Researcher: How does a small helical protein grip a surface where greasy side chains and exposed aromatic rings lie among charged lysines? That is the problem posed by this site on acyl-CoA-binding domain-containing protein 5A from Pancrustacea.

The target sequence is MKNEYDSNANLRYGAFRRSTMAGSSPQQQFDAAVQLIRGLPKDGPFQPSNDMKLRLYGFFKQATEGPCTQPAPSFWDVVGKAKWAAWKNLGDLPSEQAMTSYVDEIKQTSVGV

The starting binder is DEDEEIEEILEEELEIFEELLLEIELNEAFYNDGEPSEEARELQREYRRLYKLIIYIRSRRSQ

Co-folded model of the target and the binder:
């Protein structure tokens, strides 16, 4: 019997696919995309690049919290600086556009296959 | 000179640690929102030590 982990990923993928087909709102599509990503196995077939991880992080933060108002992290905080920059560089991008950008990233990847 | 060669070697090592941090810590953060693992925290500490050494060598080279 396959573990429930694989079954949950398939269910989330189905929900995402349906959200992109049924005229769902940007918010509904974003919510499904986030659930899909959070449920992906670390050792599965989807292996996003570091650039893609950072872009998704930035869009997620912009969509949920708006423009970045946090100061840059310490000089030696490599990952923190990269994440901060990915968010900060989006500037005043509206939340709805951040949602659609997040969804578009996923549509263009092997996860969407 | 020796300090220039040392600085170049350390900068190459710094880049390797930057890539490791992106592979380990960023990947952990992408799949989970929790605290960094002990592996990630160890890499963070090693990166910081290396960074400080490079600053020291640069300071020494500026007279």
């Amino acid at each position: 019997m396959k573990n429930e982990y694989d079954s949950n990923a398939n269910l989330r993928y189905g929900a995402f696919r349906r959200s992109t087909m049924a005229g769902s709102s940007p918010q509904q599509q974003f919510d499904a995309a986030v659930q899909l990503i959070r449920g992906l196995p670390k050792d599965g077939p989807f292996q996003p690049s570091n650039d893609m991880k950072l872009r998704l992080y930035g869009f997620f933060k912009q969509a949920t919290e708006g423009p970045c108002t946090q100061p840059a992290p310490s000089f030696w905080d490599v990952v923190g600086k990269a994440k901060w920059a990915a968010w900060k560089n989006l500037g005043d991008l509206p939340s709805e556009q951040a949602m659609t950008s997040y969804v578009d990233e996923i549509k263009q990847t092997s996860v969407g296959v | 000179d020796e300090d220039e060669e040392i600085e170049e070697i350390l900068e190459e090592e710094l880049e390797i640690f930057e890539e490791l941090l992106l592979e380990i810590e960023l990947n952990e953060a992408f799949y989970n929102d929790g605290e960094p693992s002990e592996e990630a925290r160890e890499l963070q500490r090693e990166y910081r030590r290396l960074y400080k050494l490079i600053i020291y060598i640069r300071s020494r080279r500026s007279q």

Modeller: It has to cover the nonpolar patches without burying charges that lack a partner. All the structures and binding outcomes here are computed, and none is measured. Each variant is compared with the incumbent, the best design so far.

Researcher: What does Arg48Phe do, in the binder's second helix?

Modeller: It brings a large predicted loss. Arginine lies against the target's Trp76, and so does phenylalanine, so the contacts alone don't explain it. Perhaps a long, flexible, positive side chain suits this spot better than a rigid ring.

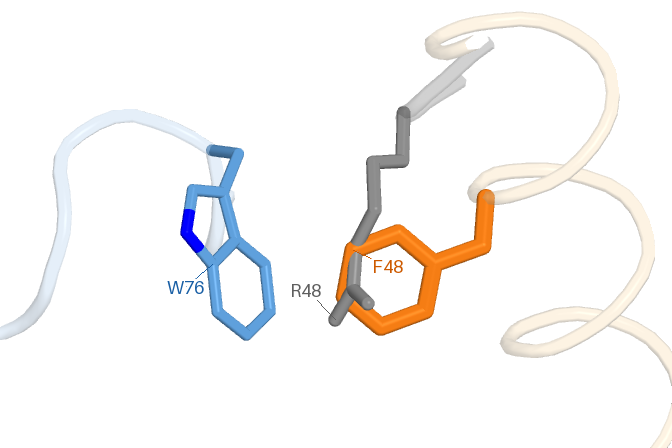
Arg48Phe beside the target's Trp76, with the old side chain gray, the new one orange and target residues blue. Throughout, dashed lines are the polar contacts of just the one model drawn; the discussion ignores those that don't recur across predictions.

Researcher: And Leu21Phe, in the first helix?

Modeller: Predicted affinity falls sharply. Leucine rests on the target's Val78, whereas the variant has no reliable placement on the target. The ring may be too bulky there.

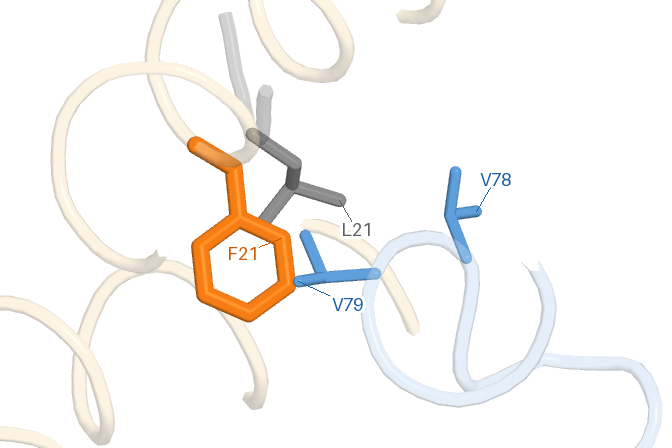
Leu21Phe with the target's Val78 and Val79.

Researcher: What about Arg48Val?

Modeller: It is predicted to bind worse. Valine also keeps the contact with the target's Trp76. Since both a large and a small hydrophobic replacement lose, I infer that arginine's charge or flexible reach matters, though valine also favors a helix less.

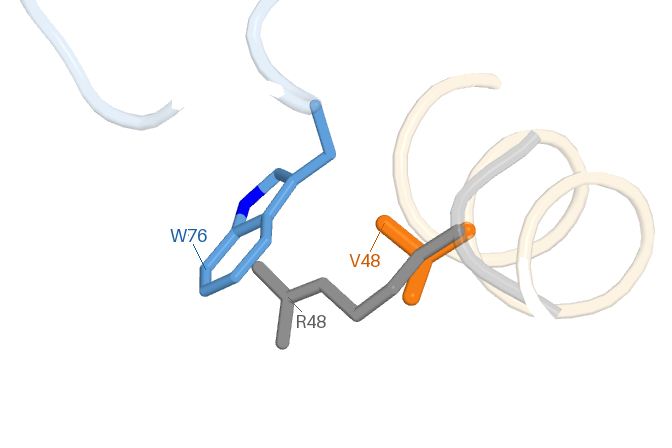
Arg48Val beside the target's Trp76.

Researcher: How does Lys52Phe fare, in the second helix?

Modeller: That is a predicted gain, and it becomes the incumbent. Lysine has no consistent contact with the target, while phenylalanine reaches its Trp76. The ring probably covers more of that exposed indole, adding a contact without displacing the binder's Arg48.

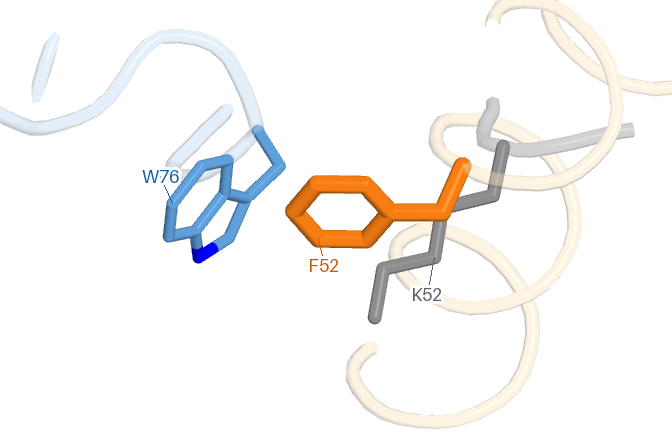
Lys52Phe beside the target's Trp76.

Researcher: What happens with Tyr31Trp, in the first helix?

Modeller: Predicted affinity rises, so this edit is carried forward. Tyrosine touches only the target's Lys42, but tryptophan spreads across the loop residues Leu40, Pro41, Lys42 and Phe46. The binder's Phe30 now meets the target's Phe46 as well. The broader ring seems to tie this nonpolar cluster together.

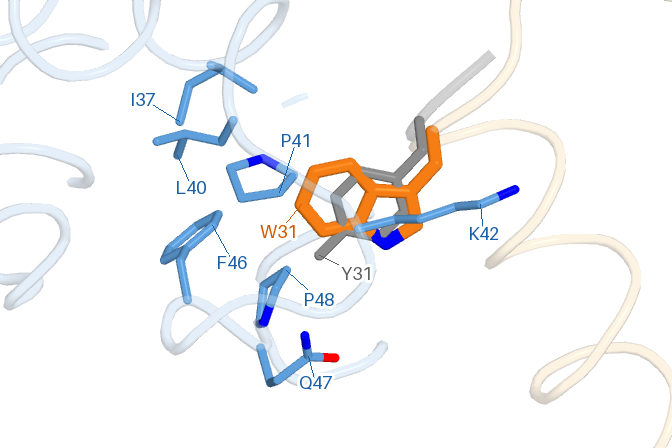
Tyr31Trp among target residues including Leu40, Pro41, Lys42 and Phe46.

Researcher: Suppose Glu23Ile, Leu26Tyr, Tyr51Ser and Phe52Ile come together.

Modeller: The variant is predicted to bind far worse, and its position on the target is uncertain. In the incumbent, Glu23 grazes the target's Asn50, and Leu26 nestles among its Asn50, Lys53, Leu54 and Val79. The binder's Tyr51 and Phe52 both cover the target's Trp76, with Tyr51 also on Phe75. Both helices are altered, so no single edit can be blamed.

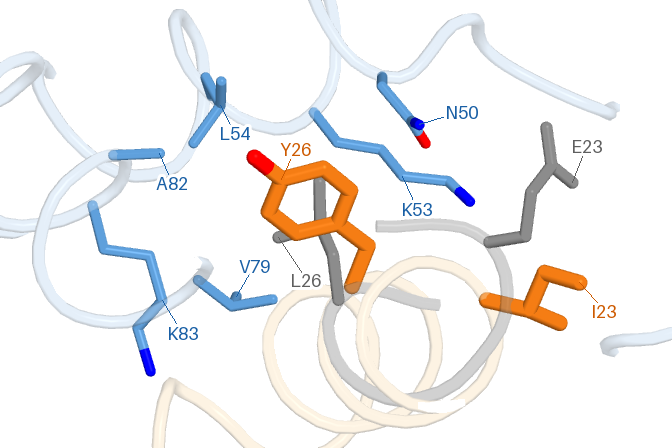
Leu26Tyr and Glu23Ile near the target's Asn50, Lys53, Leu54 and Val79.

Researcher: What does Trp31Asp do?

Modeller: It gives a large predicted loss, with no dependable binding arrangement. Aspartate might in principle pair with the target's Lys42, but a short, charged side chain is presumably a poor substitute for a ring covering that loop's Leu40, Pro41 and Phe46.

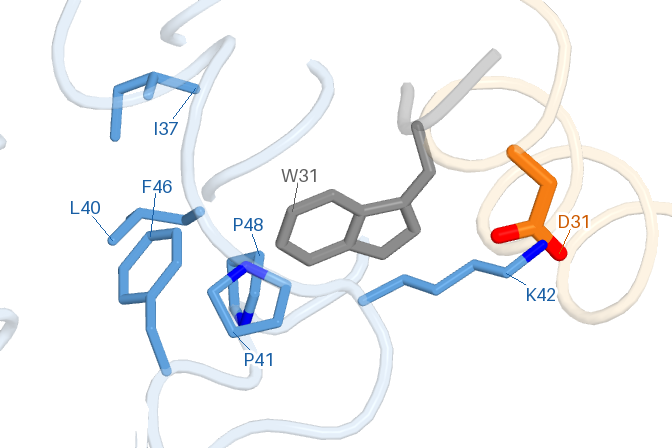
Trp31Asp, laid onto the earlier design's pose, near the target's Leu40, Pro41, Lys42 and Phe46.

Researcher: And Glu25Ala, Trp31Tyr, Tyr51Met and Phe52Leu together?

Modeller: Predicted affinity drops steeply. Ala25 keeps the contact with the target's Val79 and removes a negative charge near its Asp77, and the binder's Gln44 gains a hydrogen bond to the target's Trp76 backbone. However, Tyr31 retains only the target's Lys42, Met51 holds Phe75 but lets go of Trp76, and Leu52 has no lasting contact. The lost aromatic coverage plausibly outweighs any benefit.

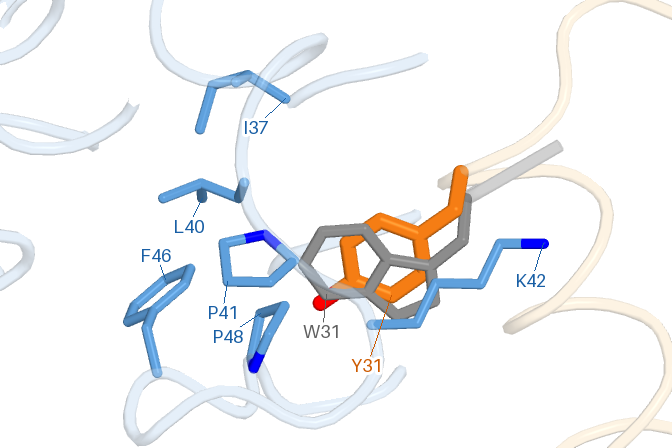
Trp31Tyr near the target's Leu40, Pro41, Lys42 and Phe46.

Researcher: How about Leu21Tyr, Leu26Phe, Ala29Gly and Arg48Phe?

Modeller: The predicted loss is large, and the binder finds no clear placement. Rings replace side chains lying against the target's Val78, Leu54 and Trp76. Ala29 only brushes the target's Lys83, but glycine could loosen the helix. Arg48Phe already loses alone, though its share here is unknown.

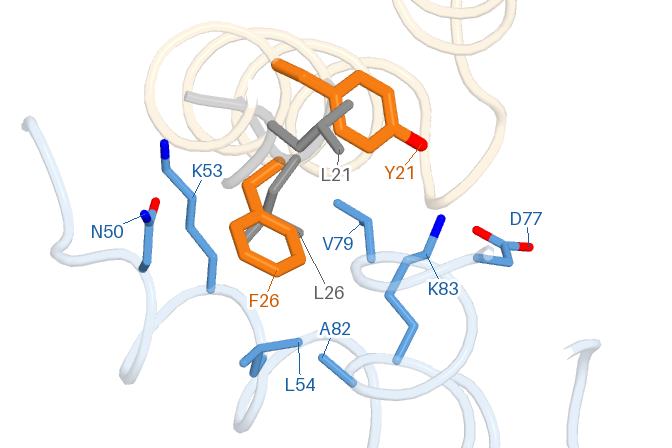
Leu26Phe and Leu21Tyr near target residues including Lys53, Leu54, Asp77 and Val79.

Researcher: What comes of Asn27Gln, in the first helix?

Modeller: It is predicted to bind worse. Both amides hydrogen-bond to the target's Lys53, but with glutamine the binder's Leu22 loses the target's Val78, and its Trp31 loses the target's Pro41. The extra methylene may preserve the bond at the cost of shifting the helix.

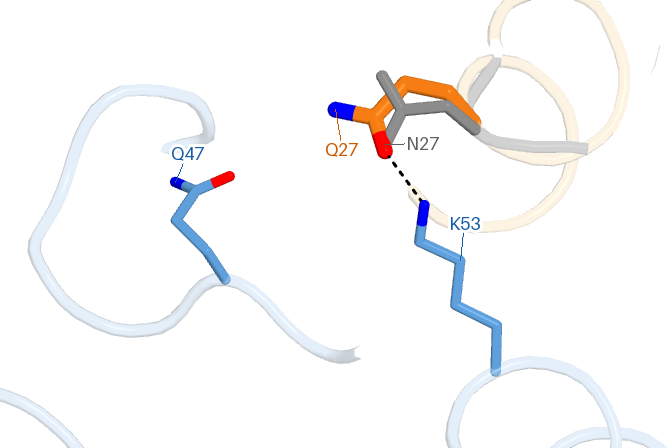
Asn27Gln with the target's Gln47 and Lys53.

Researcher: What about combining Glu23Leu, Leu26Phe, Ala29Gly and Phe30Gln?

Modeller: Predicted affinity falls a long way, and the complex is poorly defined. The binder's Phe30 normally sits among the target's Ile37, Phe46, Pro48, Lys53 and Leu56. A polar amide seems ill suited to that largely nonpolar pocket, but the other edits, including the one at neighboring Leu26, could also contribute.

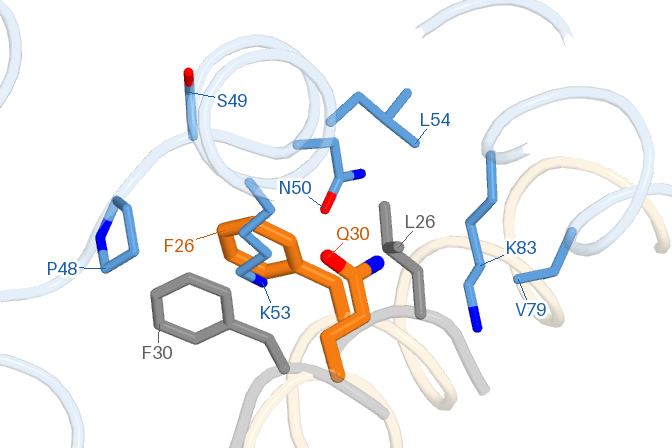
Leu26Phe and Phe30Gln, laid onto the earlier design's pose, near target residues including Pro48, Lys53, Leu54 and Val79.

Researcher: And Leu22Met, Arg48Lys, Tyr51Ala and Ile54Leu?

Modeller: This variant is predicted to bind better and becomes the incumbent. Where Leu22 touches only the target's Val78, methionine extends to Val79 and Ala82 too. Lys48 stays against the target's Trp76, preserving a long, positive side chain. Ala51 gives up Trp76 but keeps the target's Phe75, which the binder's Phe52 and Ile55 now also reach, perhaps because the smaller residue makes room. Binder position 54 has no regular target contact before or after. The credit belongs to the set, since none of these edits is tested alone.

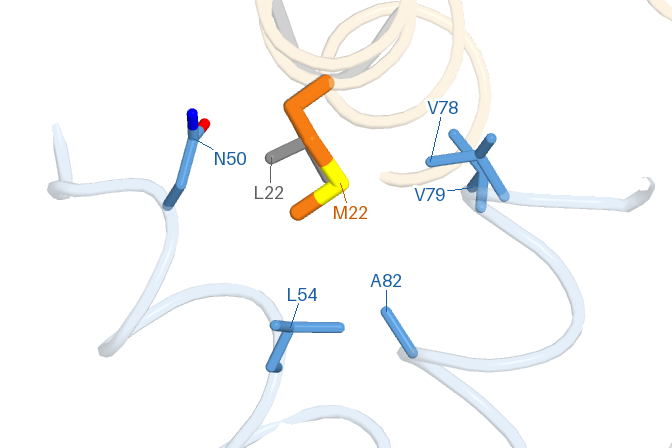
Leu22Met near target residues including Val78, Val79 and Ala82.

Researcher: How do Leu26Phe, Ala29Tyr, Phe30Trp and Trp31Glu fare together?

Modeller: They produce a large predicted loss and no trustworthy pose. The larger rings may crowd the surface around the target's Lys53, Leu56 and Lys83, while glutamate removes the ring that covers its loop from Leu40 to Phe46. The acid echoes Trp31Asp, but the effects can't be separated.

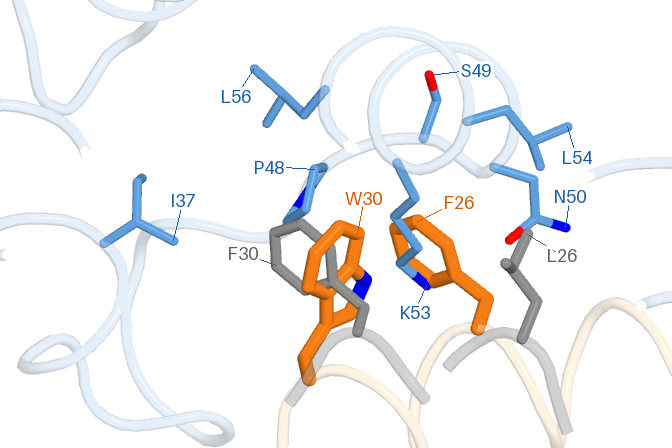
Phe30Trp and Leu26Phe, laid onto the earlier design's pose, near target residues including Ile37, Pro48, Lys53, Leu54 and Leu56.

Researcher: What does Leu26Lys do?

Modeller: It is predicted to bind much worse, with no settled placement. In the incumbent, leucine fits among the target's Asn50, Lys53, Leu54, Val79 and Lys83. Lysine would probably bury a charge against nonpolar side chains while facing repulsion from the target's own lysines.

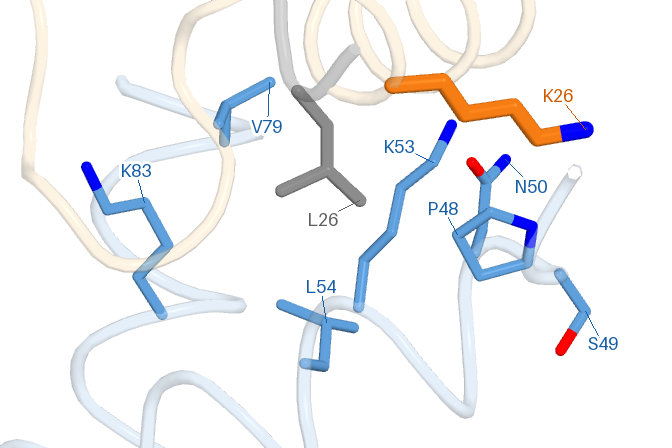
Leu26Lys, laid onto the earlier design's pose, near target residues including Lys53, Leu54, Val79 and Lys83.

Researcher: And Glu18Ile, Leu21His, Glu25Pro and Leu26Phe?

Modeller: Again there is a large predicted loss, and the binding geometry is unresolved. The binder's Glu18 and Leu21 normally lie against the target's Val78, and its Glu25 and Leu26 against Val79, so this whole stretch changes. Proline may also kink the helix, although nothing isolates that effect.

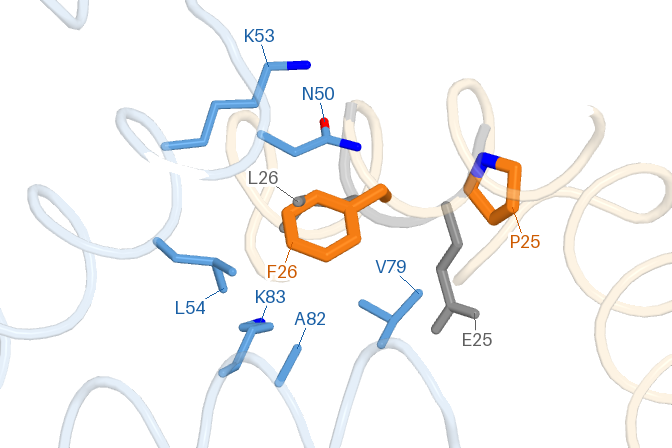
Leu26Phe and Glu25Pro near target residues including Lys53, Leu54, Val79 and Lys83.

Researcher: What about Leu26Phe alone?

Modeller: Predicted affinity falls, though less than in the combinations containing it. Phenylalanine keeps the target's Lys53, Leu54, Val79 and Lys83 but loses Asn50, and the binder's Phe30 slips off the target's Phe46. I infer that this spot selects for leucine's shape as well as its hydrophobicity.

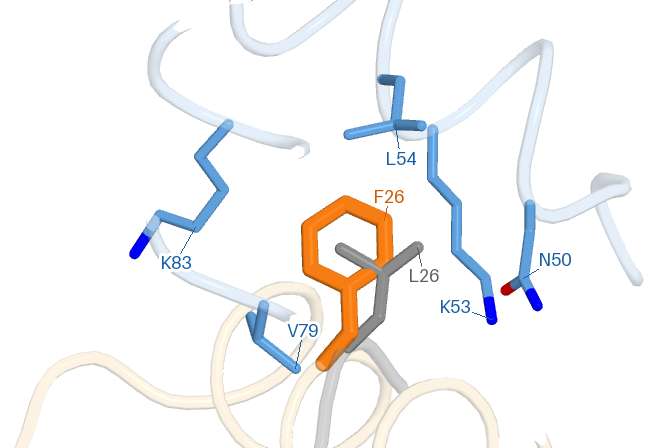
Leu26Phe among the target's Asn50, Lys53, Leu54, Val79 and Lys83.

Researcher: Which design comes out best overall?

Modeller: The one carrying Leu22Met, Tyr31Trp, Arg48Lys, Tyr51Ala, Lys52Phe and Ile54Leu. It is predicted to bind far better than the start, with a confidently modelled interface.

Its sequence is DEDEEIEEILEEELEIFEELLMEIELNEAFWNDGEPSEEARELQREYKRLAFLLIYIRSRRSQ

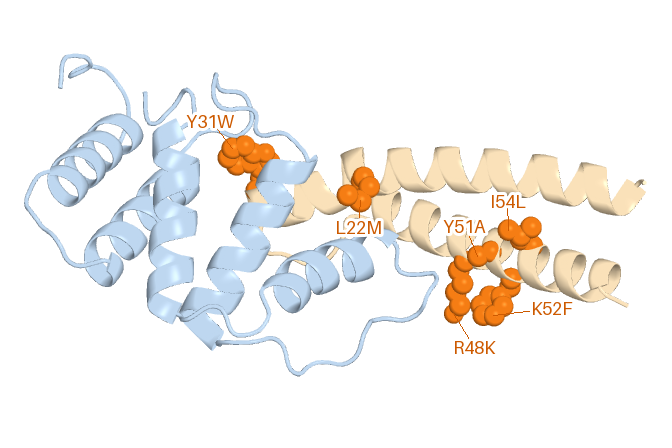
The final complex, with the target pale blue, the binder pale orange and side chains that differ from the start as orange spheres.

Researcher: So what does this target want from a binder?

Modeller: On the binder's first helix, the predictions favor Leu26 against the target's Leu54 and Val79, and a broad Trp31 across the target's loop from Leu40 to Phe46. Between them, the binder's Phe30 fills a nonpolar pocket, though it is never varied alone, and the short amide of Asn27 bonds to the target's Lys53. The binder's Leu21 and Met22 supply aliphatic cover for the target's Val78, and its Glu23 hydrogen-bonds to the target's Asn50.

On the second helix, they favor covering the target's Phe75 and Trp76 with an aromatic Phe52 and a long, positive side chain at 48, supported by the binder's Tyr47, Ala51 and Ile55. Methionine at 22, lysine at 48 and alanine at 51 are supported only as part of a group.

The predictions argue against rings at binder positions 21 and 26, lysine at 26, an acid at 31, a longer amide at 27, and phenylalanine or valine at 48. Added bulk is favored where it reaches uncovered nonpolar surface, and tends to cost predicted affinity where a side chain already fits.